The target is the universal stress protein YxiE from Bacillota: MLCSKILVAYDGSDLSERSLEKAIEIAQMNAAIEMDILYTVDIPRTPYIVEDAFNSMQASMHQHGDDILAEAKAKLSSIENTFRFFKTEGQASQVILEHAEQHGCDLIVMGSRGLSGVKELLGSVSHHVVQYSSIPVFIVK

The starting design is a 70-residue minibinder: GKEKVKELAKLTKEKYKEALELIKDPKSKRRMIKFIQRQMKEFVKPVKDPEKAAKIALGIVDMMLYLARQ

Here is the predicted structure of the unmutated complex.
Amino acid sequence: MLCSKILVAYDGSDLSERSLEKAIEIAQMNAAIEMDILYTVDIPRTPYIVEDAFNSMQASMHQHGDDILAEAKAKLSSIENTFRFFKTEGQASQVILEHAEQHGCDLIVMGSRGLSGVKELLGSVSHHVVQYSSIPVFIVK
Amino acid sequence: GKEKVKELAKLTKEKYKEALELIKDPKSKRRMIKFIQRQMKEFVKPVKDPEKAAKIALGIVDMMLYLARQ
């Protein structure tokens, strides 16, 4: 078996949509392959954000994540594979790596970049995931 | 004072512009703009103290810039 459980990092960007599509192509090779679709909620504390504003932003980011995952769910409605959706707070690269280990994922599929148009081949999240992952990482461009 | 508020507003505008330049995905950019506008309306607009309002606005945009750099 090429892989058994794919972790897909998904943020709703065009690149993450292509990443999900590629993961679906892989999963369709065998109906027994499972997929975890992960959205990371990263809400940093910064100077001048008061507690009430932070709490409201946290709630807004969680709602935003729910809306984004609903878009991913629509793309999965016709596949036979088992898939689960996750929304996890934390720094994105750390959340991705910890999820893969804790949930027994054996392949990570993600875009080369997130929201940023950084000139480098890999964005900061994908670079960190590639550097520290103990499992294969499929980078989608 | 008024000078402090102007300094904070200038910094906020500069950071906002920088964050928008970093977000290349048009769909993600539109979502971020809408999200930030909502936070400004909810947490900055009702604040009566201009210096406090300017500090909160800067904090919201600092968060935006952090997320854009990820």
């Amino acid at each position: 078996m090429l892989c058994s459980k794919i972790l897909v990092a998904y943020d709703g960007s065009d690149l993450s949509e292509r990443s999900l599509e590629k993961a679906i192509e892989i999963a369709q090779m065998n109906a027994a392959i499972e997929m975890d679709i992960l959205y990371t909620v990263d809400i940093p504390r910064t100077p001048y954000i008061v507690e009430d504003a932070f709490n409201s932003m946290q709630a807004s980011m969680h709602q935003h994540g729910d809306d984004i995952l609903a878009e991913a769910k629509a793309k999965l409605s016709s596949i036979e594979n088992t898939f689960r959706f996750f929304k996890t707070e934390g720094q994105a690269s750390q959340v991705i790596l910890e999820h893969a280990e804790q949930h027994g994922c054996d392949l990570i599929v993600m875009g080369s970049r997130g929201l940023s148009g950084v000139k480098e081949l890999l964005g900061s999240v994908s670079h960190h995931v590639v550097q520290y992952s103990s499992i294969p990482v499929f980078i989608v461009k | 004072g008024k000078e402090k508020v102007k300094e904070l507003a200038k910094l906020t505008k500069e950071k906002y512009k920088e964050a928008l330049e970093l977000i290349k995905d048009p769909k993600s950019k539109r979502r971020m703009i809408k999200f930030i506008q909502r936070q400004m309306k909810e947490f900055v607009k009702p604040v009566k103290d201009p210096e406090k309002a300017a500090k909160i606005a800067l904090g919201i945009v600092d968060m935006m810039l952090y997320l854009a750099r990820q």

The site centres on a target loop running from Asp42 to Val50 and the following helix, which presents Ser56, Met57, Ser60 and His64. The binder's second helix lies against this target helix, and its third mainly meets the loop. Other contacts reach the target around Asp14, Leu115 and Ser124.

All structures and outcomes here are computed rather than measured, with binding predicted from how a model scores the interface. Each variant is made from, and compared with, the best design so far, called the baseline.

## Variant 1: K27R+R31K

K27R+R31K scores below the starting design. In the binder's second helix, Lys27 forms a salt bridge with target Glu17, and Arg31 rests against target His64. Both mutations conserve positive charge, yet the model cannot place the variant reliably, which suggests that side-chain shape matters at one or both positions.

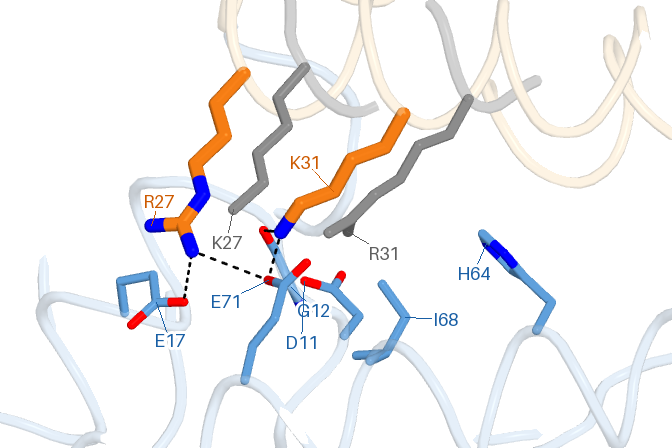
K27R+R31K near target Glu17, His64 and Ile68, with old side chains in gray, new ones in orange and target residues in blue. Only one of the repeated predictions is pictured each time, with dashes for its possible hydrogen bonds; the discussion ignores those that don't recur across predictions.

## Variant 2: D25N+M63F

D25N+M63F scores far below the baseline. The binder's loop residue Asp25 touches target Ser13 and hydrogen-bonds to the backbone of target Asp14, despite their like charges. Met63, in the third helix, contacts target Ile43, Pro44 and Met57. No dependable pose emerges for the variant. A rigid ring may fit poorly in place of methionine, but the two mutations cannot be separated.

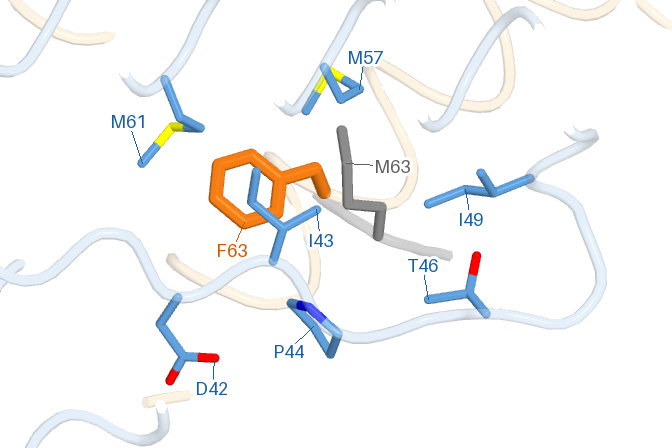
M63F among target Ile43, Pro44 and Met57.

## Variant 3: K24N

K24N scores about level with the baseline and is not kept. Binder Lys24, in a loop, shares a main-chain hydrogen bond with target Leu115, whereas asparagine finds no consistent partner. Other contacts shift, with binder Phe35 leaving target Met57 and gaining target His64, so the gains and losses may cancel.

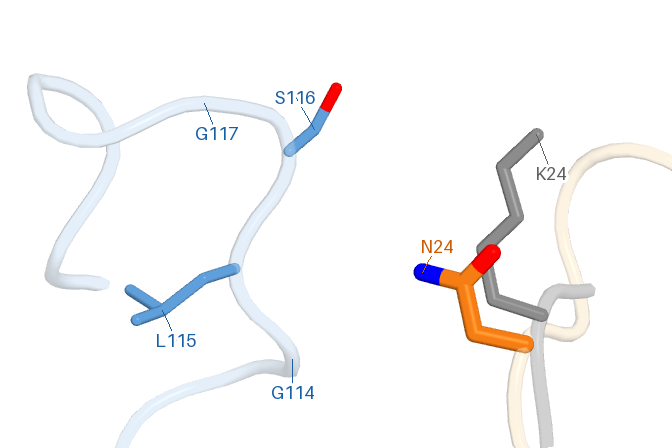
K24N beside the target loop from Gly114 to Gly117.

## Variant 4: R31K

On its own, R31K scores below the baseline. Binder Arg31 lies against target His64, and with lysine the binder's placement becomes uncertain. This mutation is therefore unfavorable even without K27R, perhaps because arginine's flat guanidinium group suits the histidine ring better than an amine does.

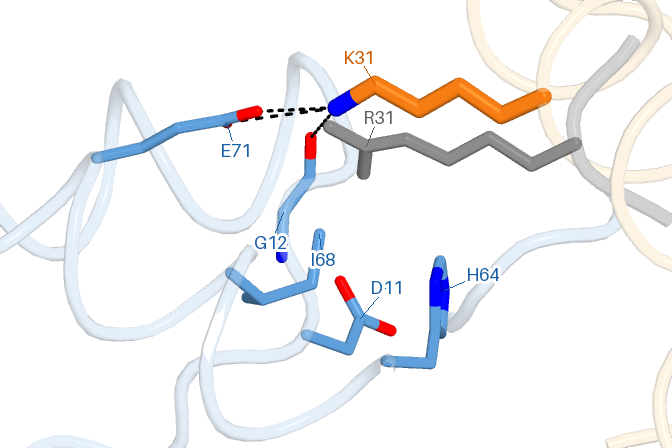
R31K near target His64, Ile68 and Glu71.

## Variant 5: Q70F

The Q70F variant scores below the baseline. Gln70, the binder's C-terminal residue, hydrogen-bonds through its backbone to target Ser124. Phenylalanine could in principle keep that bond, but the modelled complex is too uncertain to show what changes.

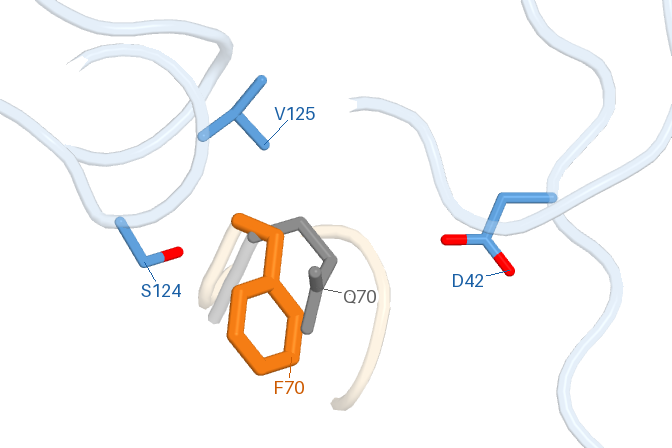
Q70F with target Asp42, Ser124 and Val125.

## Variant 6: Q39K

Q39K scores far above the baseline and is carried forward. Gln39, in the binder's second helix, leans on target Met57. Lysine preserves that contact and adds hydrogen bonds to target Ser56 and Ser60, while binder Ile56 gains contact with target Val50. Lysine seems well matched to this mixed surface: its hydrocarbon stem can lie along the methionine while its amine reaches two hydroxyls one helical turn apart.

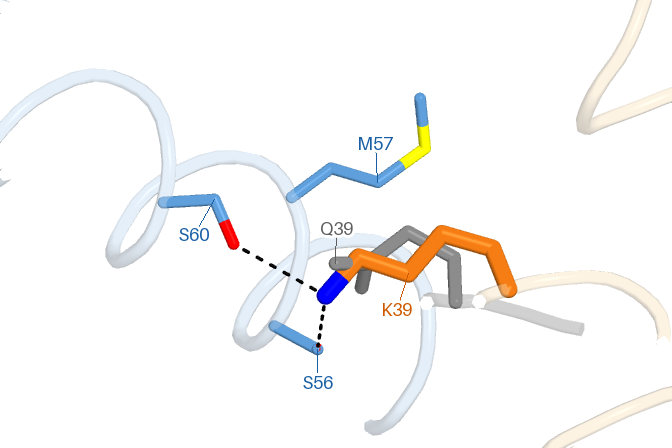
Q39K facing target Ser56, Met57 and Ser60.

## Variant 7: K27S+A68R

K27S+A68R scores far below the new baseline. Binder Lys27 has no persistent target partner in this baseline, and Ala68, in the third helix, only grazes target Arg113. The variant cannot be positioned with confidence. Repulsion between the new arginine and target Arg113 is plausible, although serine could also destabilize the second helix.

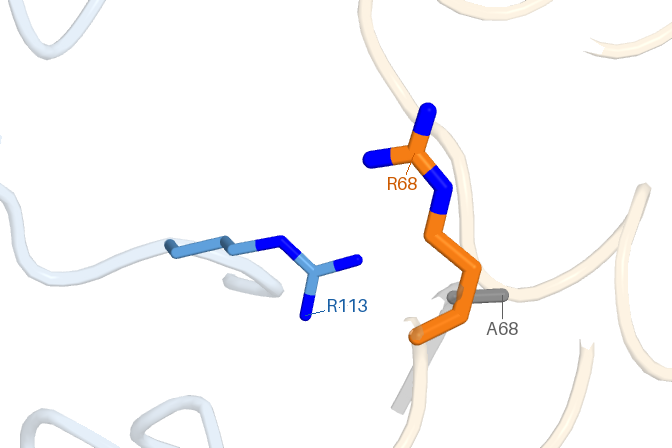
A68R near target Arg113, with the variant laid onto the earlier design's pose.

## Variant 8: K55W+I56W

With K55W+I56W, the design scores far below the baseline. These neighbours in the third helix meet the target loop, Lys55 at target Tyr48 and Ile56 at target Val50. Two adjacent indole rings may be too bulky here, but there is no trustworthy pose to confirm it.

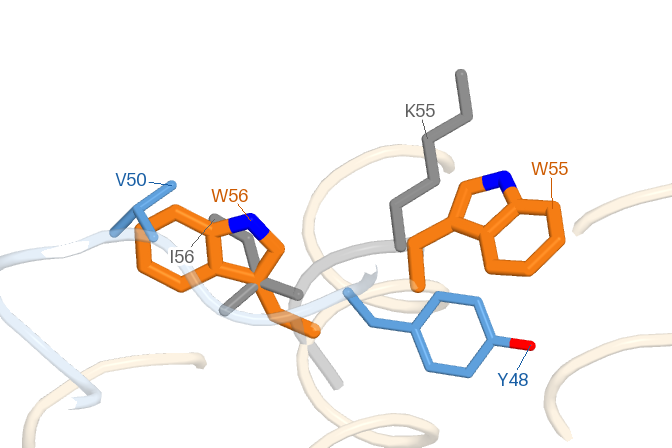
K55W+I56W beside target Tyr48 and Val50.

## Variant 9: F43V

F43V scores far below the baseline. From the second helix, binder Phe43 covers target Asp52, Ala53 and Ser56, while valine reaches only the serine. The third helix also loses contacts with target Thr46 and Tyr48, and the first helix now meets that tyrosine. The broad phenyl ring may therefore help set the orientation of the whole binder.

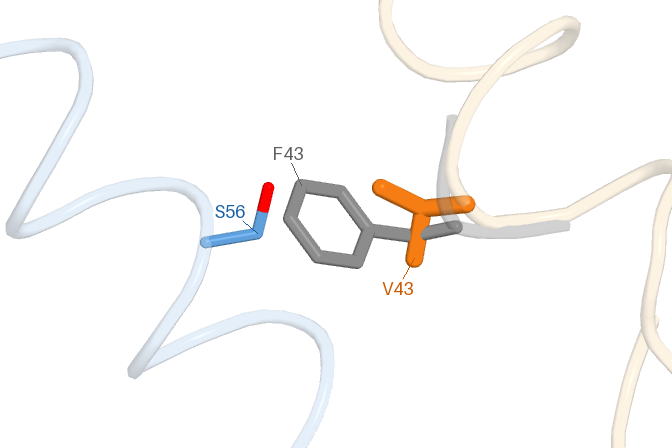
F43V near target Ser56, with the old binder laid onto the new pose.

## Variant 10: K55R

The K55R variant scores far below the baseline. Binder Lys55 lies against target Tyr48, but arginine holds no lasting contact. Binder Gly59 also loses its hydrogen bond to target Thr46, and Gln70 its contact with target Val125. Positive charge alone is apparently insufficient, and lysine's slimmer chain may fit the tyrosine better.

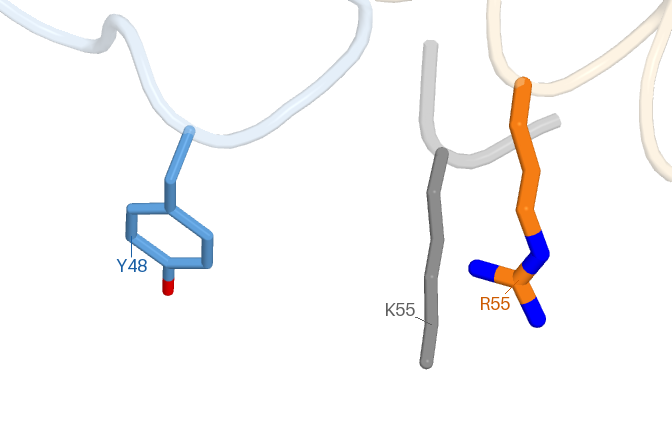
K55R beside target Tyr48.

## Variant 11: D25H+K55E

D25H+K55E scores below the baseline. Histidine removes the like-charge pairing of binder Asp25 with target Asp14 and hydrogen-bonds to that residue. Glutamate retains the contact that Lys55 makes with target Tyr48. These contacts look neutral or favorable, so they do not explain the decline.

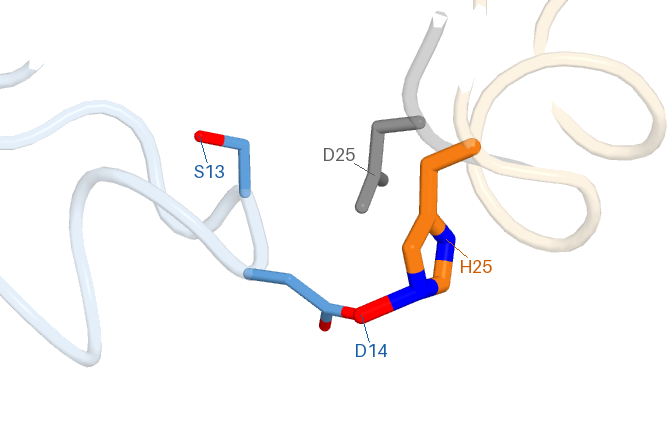
D25H next to target Ser13 and Asp14.

## Variant 12: G59T

G59T scores far below the baseline. Gly59, in the binder's third helix, makes a backbone hydrogen bond to target Thr46, and the threonine variant has no well-defined placement. A β-branched side chain may hinder the close approach that glycine allows.

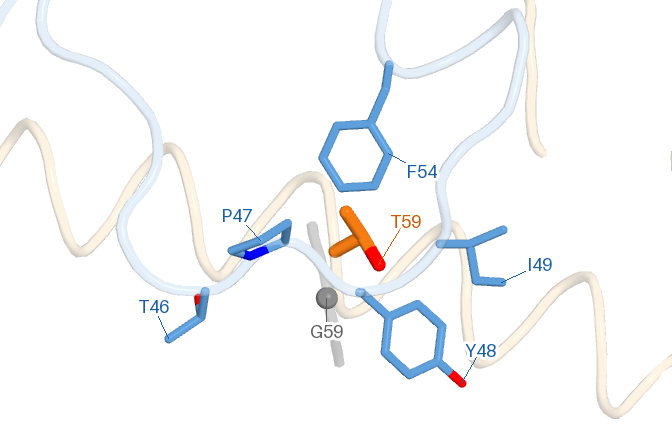
G59T near target Thr46, Tyr48, Ile49 and Phe54.

## Variant 13: S28I

With S28I, the design scores below the baseline. Ser28, early in the binder's second helix, just brushes target Ser13. Isoleucine sits against both target Ser13 and Leu115, and binder Leu67 gains contact with target Ile43. Added packing thus need not improve predicted binding, and the contacts leave the cause of the drop unclear.

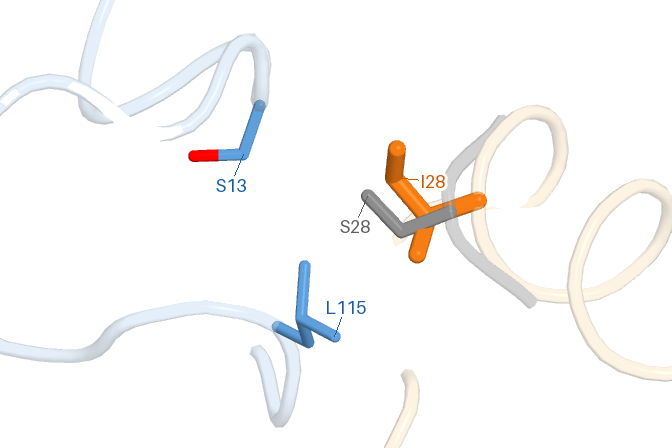
S28I with target Ser13 and Leu115.

## Variant 14: F43W

F43W scores far below the baseline. Tryptophan keeps the phenylalanine's contacts with target Asp52, Ala53 and Ser56 and adds a hydrogen bond to the serine. Binder Lys39 gains a bond to that serine's backbone, but Ile56 loses target Val50. The local contacts do not account for so large a fall, though the bigger ring might shift how the binder sits.

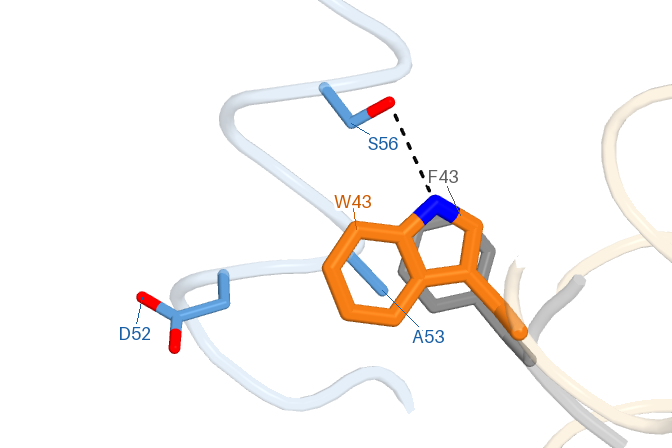
F43W against target Asp52, Ala53 and Ser56.

## Variant 15: G59D+L67K

The pair G59D+L67K scores below the baseline. Where glycine offers a backbone bond to target Thr46, aspartate contacts the target loop from Thr46 to Ile49 and hydrogen-bonds along it. Further down the third helix, L67K trades packing against target Met61 for a bond to the backbone of target Asp42. Binder Ile56, Leu58 and Asp62 all lose contacts with the loop, so the new polar interactions may come at the expense of existing packing.

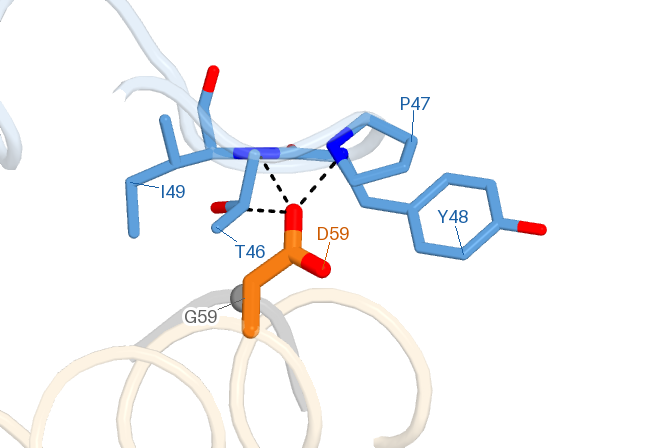
G59D beside the target loop from Thr46 to Ile49.

## Variant 16: R31N+Q70Y

R31N+Q70Y scores far below the baseline. The shorter asparagine gives up Arg31's contact with target His64. Tyrosine keeps Gln70's contact with target Val125 and extends to target Asp42 and Ala92. Losing the arginine is a plausible cause, given R31K, but Q70F suggests that a terminal ring may also carry a cost.

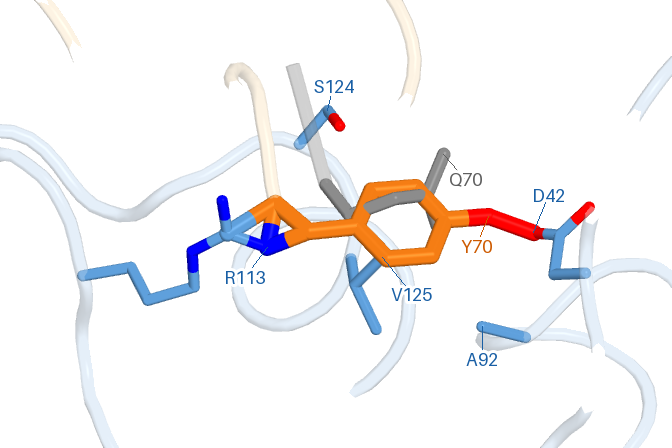
Q70Y among target Asp42, Ala92 and Val125.

## Variant 17: F35V+M63H

The F35V+M63H variant scores far below the baseline. Binder Phe35, in the second helix, covers target Met57 and Ser60, while Met63 nestles among target Ile43, Thr46, Ile49, Phe54 and Met57. The model finds no convincing arrangement for the variant. Shrinking one side chain and making the other polar could each weaken this largely hydrophobic cluster.

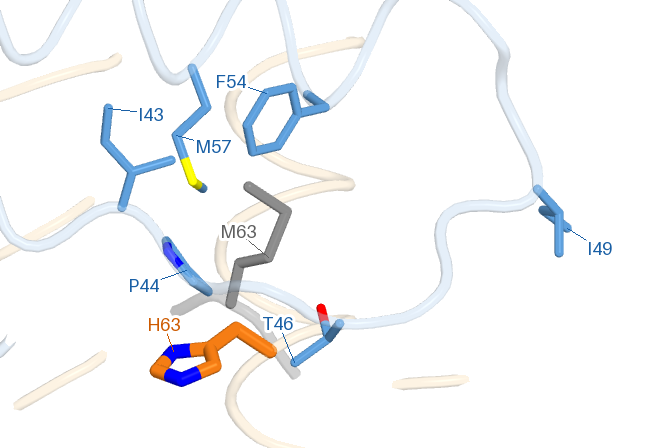
M63H among target Ile43, Ile49, Phe54 and Met57.

## Variant 18: I56L+M63I

I56L+M63I scores far above the baseline, and both mutations are kept. Binder residue 56 switches from target Val50 to Ile49. Ile63 retains target Ile43, Ile49 and Met57, gains Pro44, and leaves Thr46 and Phe54. Binder Lys39 adds a bond to the backbone of target Ser56, while Gly59 and Asp62 lose their contacts with target Thr46. Better aliphatic packing around target Ile49 may outweigh these losses, but neither mutation can be credited alone.

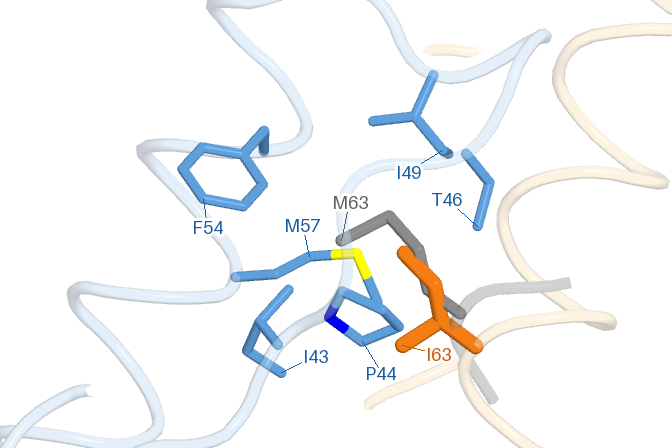
M63I among target Ile43, Pro44, Ile49 and Met57.

## Variant 19: R69L

R69L scores about the same as the new baseline and is not adopted. At the end of the third helix, arginine and leucine make the same hydrogen bonds to target Ser124. These use the binder's backbone, which probably explains why the exchange matters little.

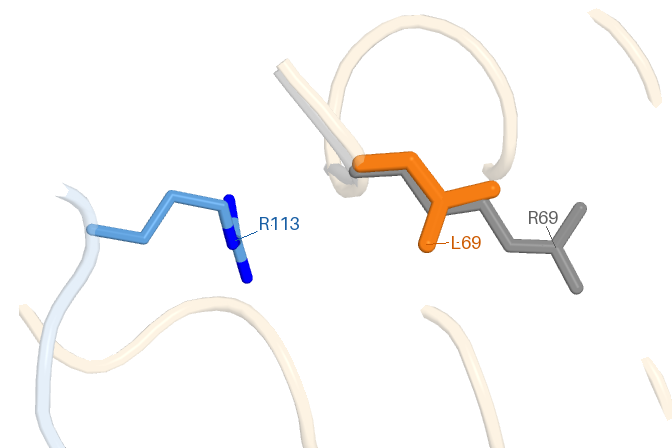
R69L near target Arg113.

## The resulting design

The best design carries Q39K+I56L+M63I and scores far above the start, with a confidently predicted interface: GKEKVKELAKLTKEKYKEALELIKDPKSKRRMIKFIQRKMKEFVKPVKDPEKAAKLALGIVDIMLYLARQ

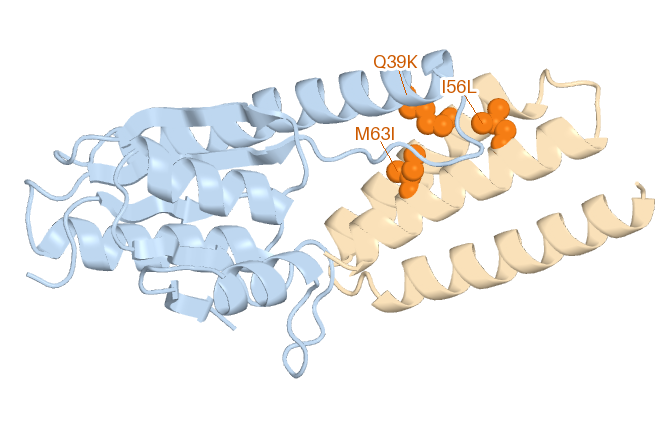
The whole complex, with the target in pale blue, the binder in pale orange and the side chains of Q39K+I56L+M63I as orange spheres.

The predictions favor a binder that engages the target's central loop and helix together. For the loop, they favor aliphatic side chains on the third helix: Leu56, Ile60 and Ile63 converge on target Ile49, and Ile63 also reaches target Ile43, Pro44 and Met57. On either side, binder Lys55 and Leu58 meet target Tyr48, and Tyr66 hydrogen-bonds to target Asp42. For the target helix, the clearest preference is a long hydrogen-bond donor at binder position 39, where lysine reaches target Ser56 and Ser60. It is flanked by the phenyl rings of binder Phe35 and Phe43, with Arg31 further along against target His64.

The predictions disfavor shrinking or enlarging binder Phe43, exchanging lysine and arginine at 31 or 55, and introducing threonine at 59, isoleucine at 28 or an aromatic ring at 70. Rings at 55, 56 and 63 also look unfavorable, although that evidence comes only from paired mutations. Extra contacts alone are a poor guide: what the predictions favor is side chains sized to fit the hydrophobic surface around target Ile49 and Met57, with hydrogen bonds at its edge.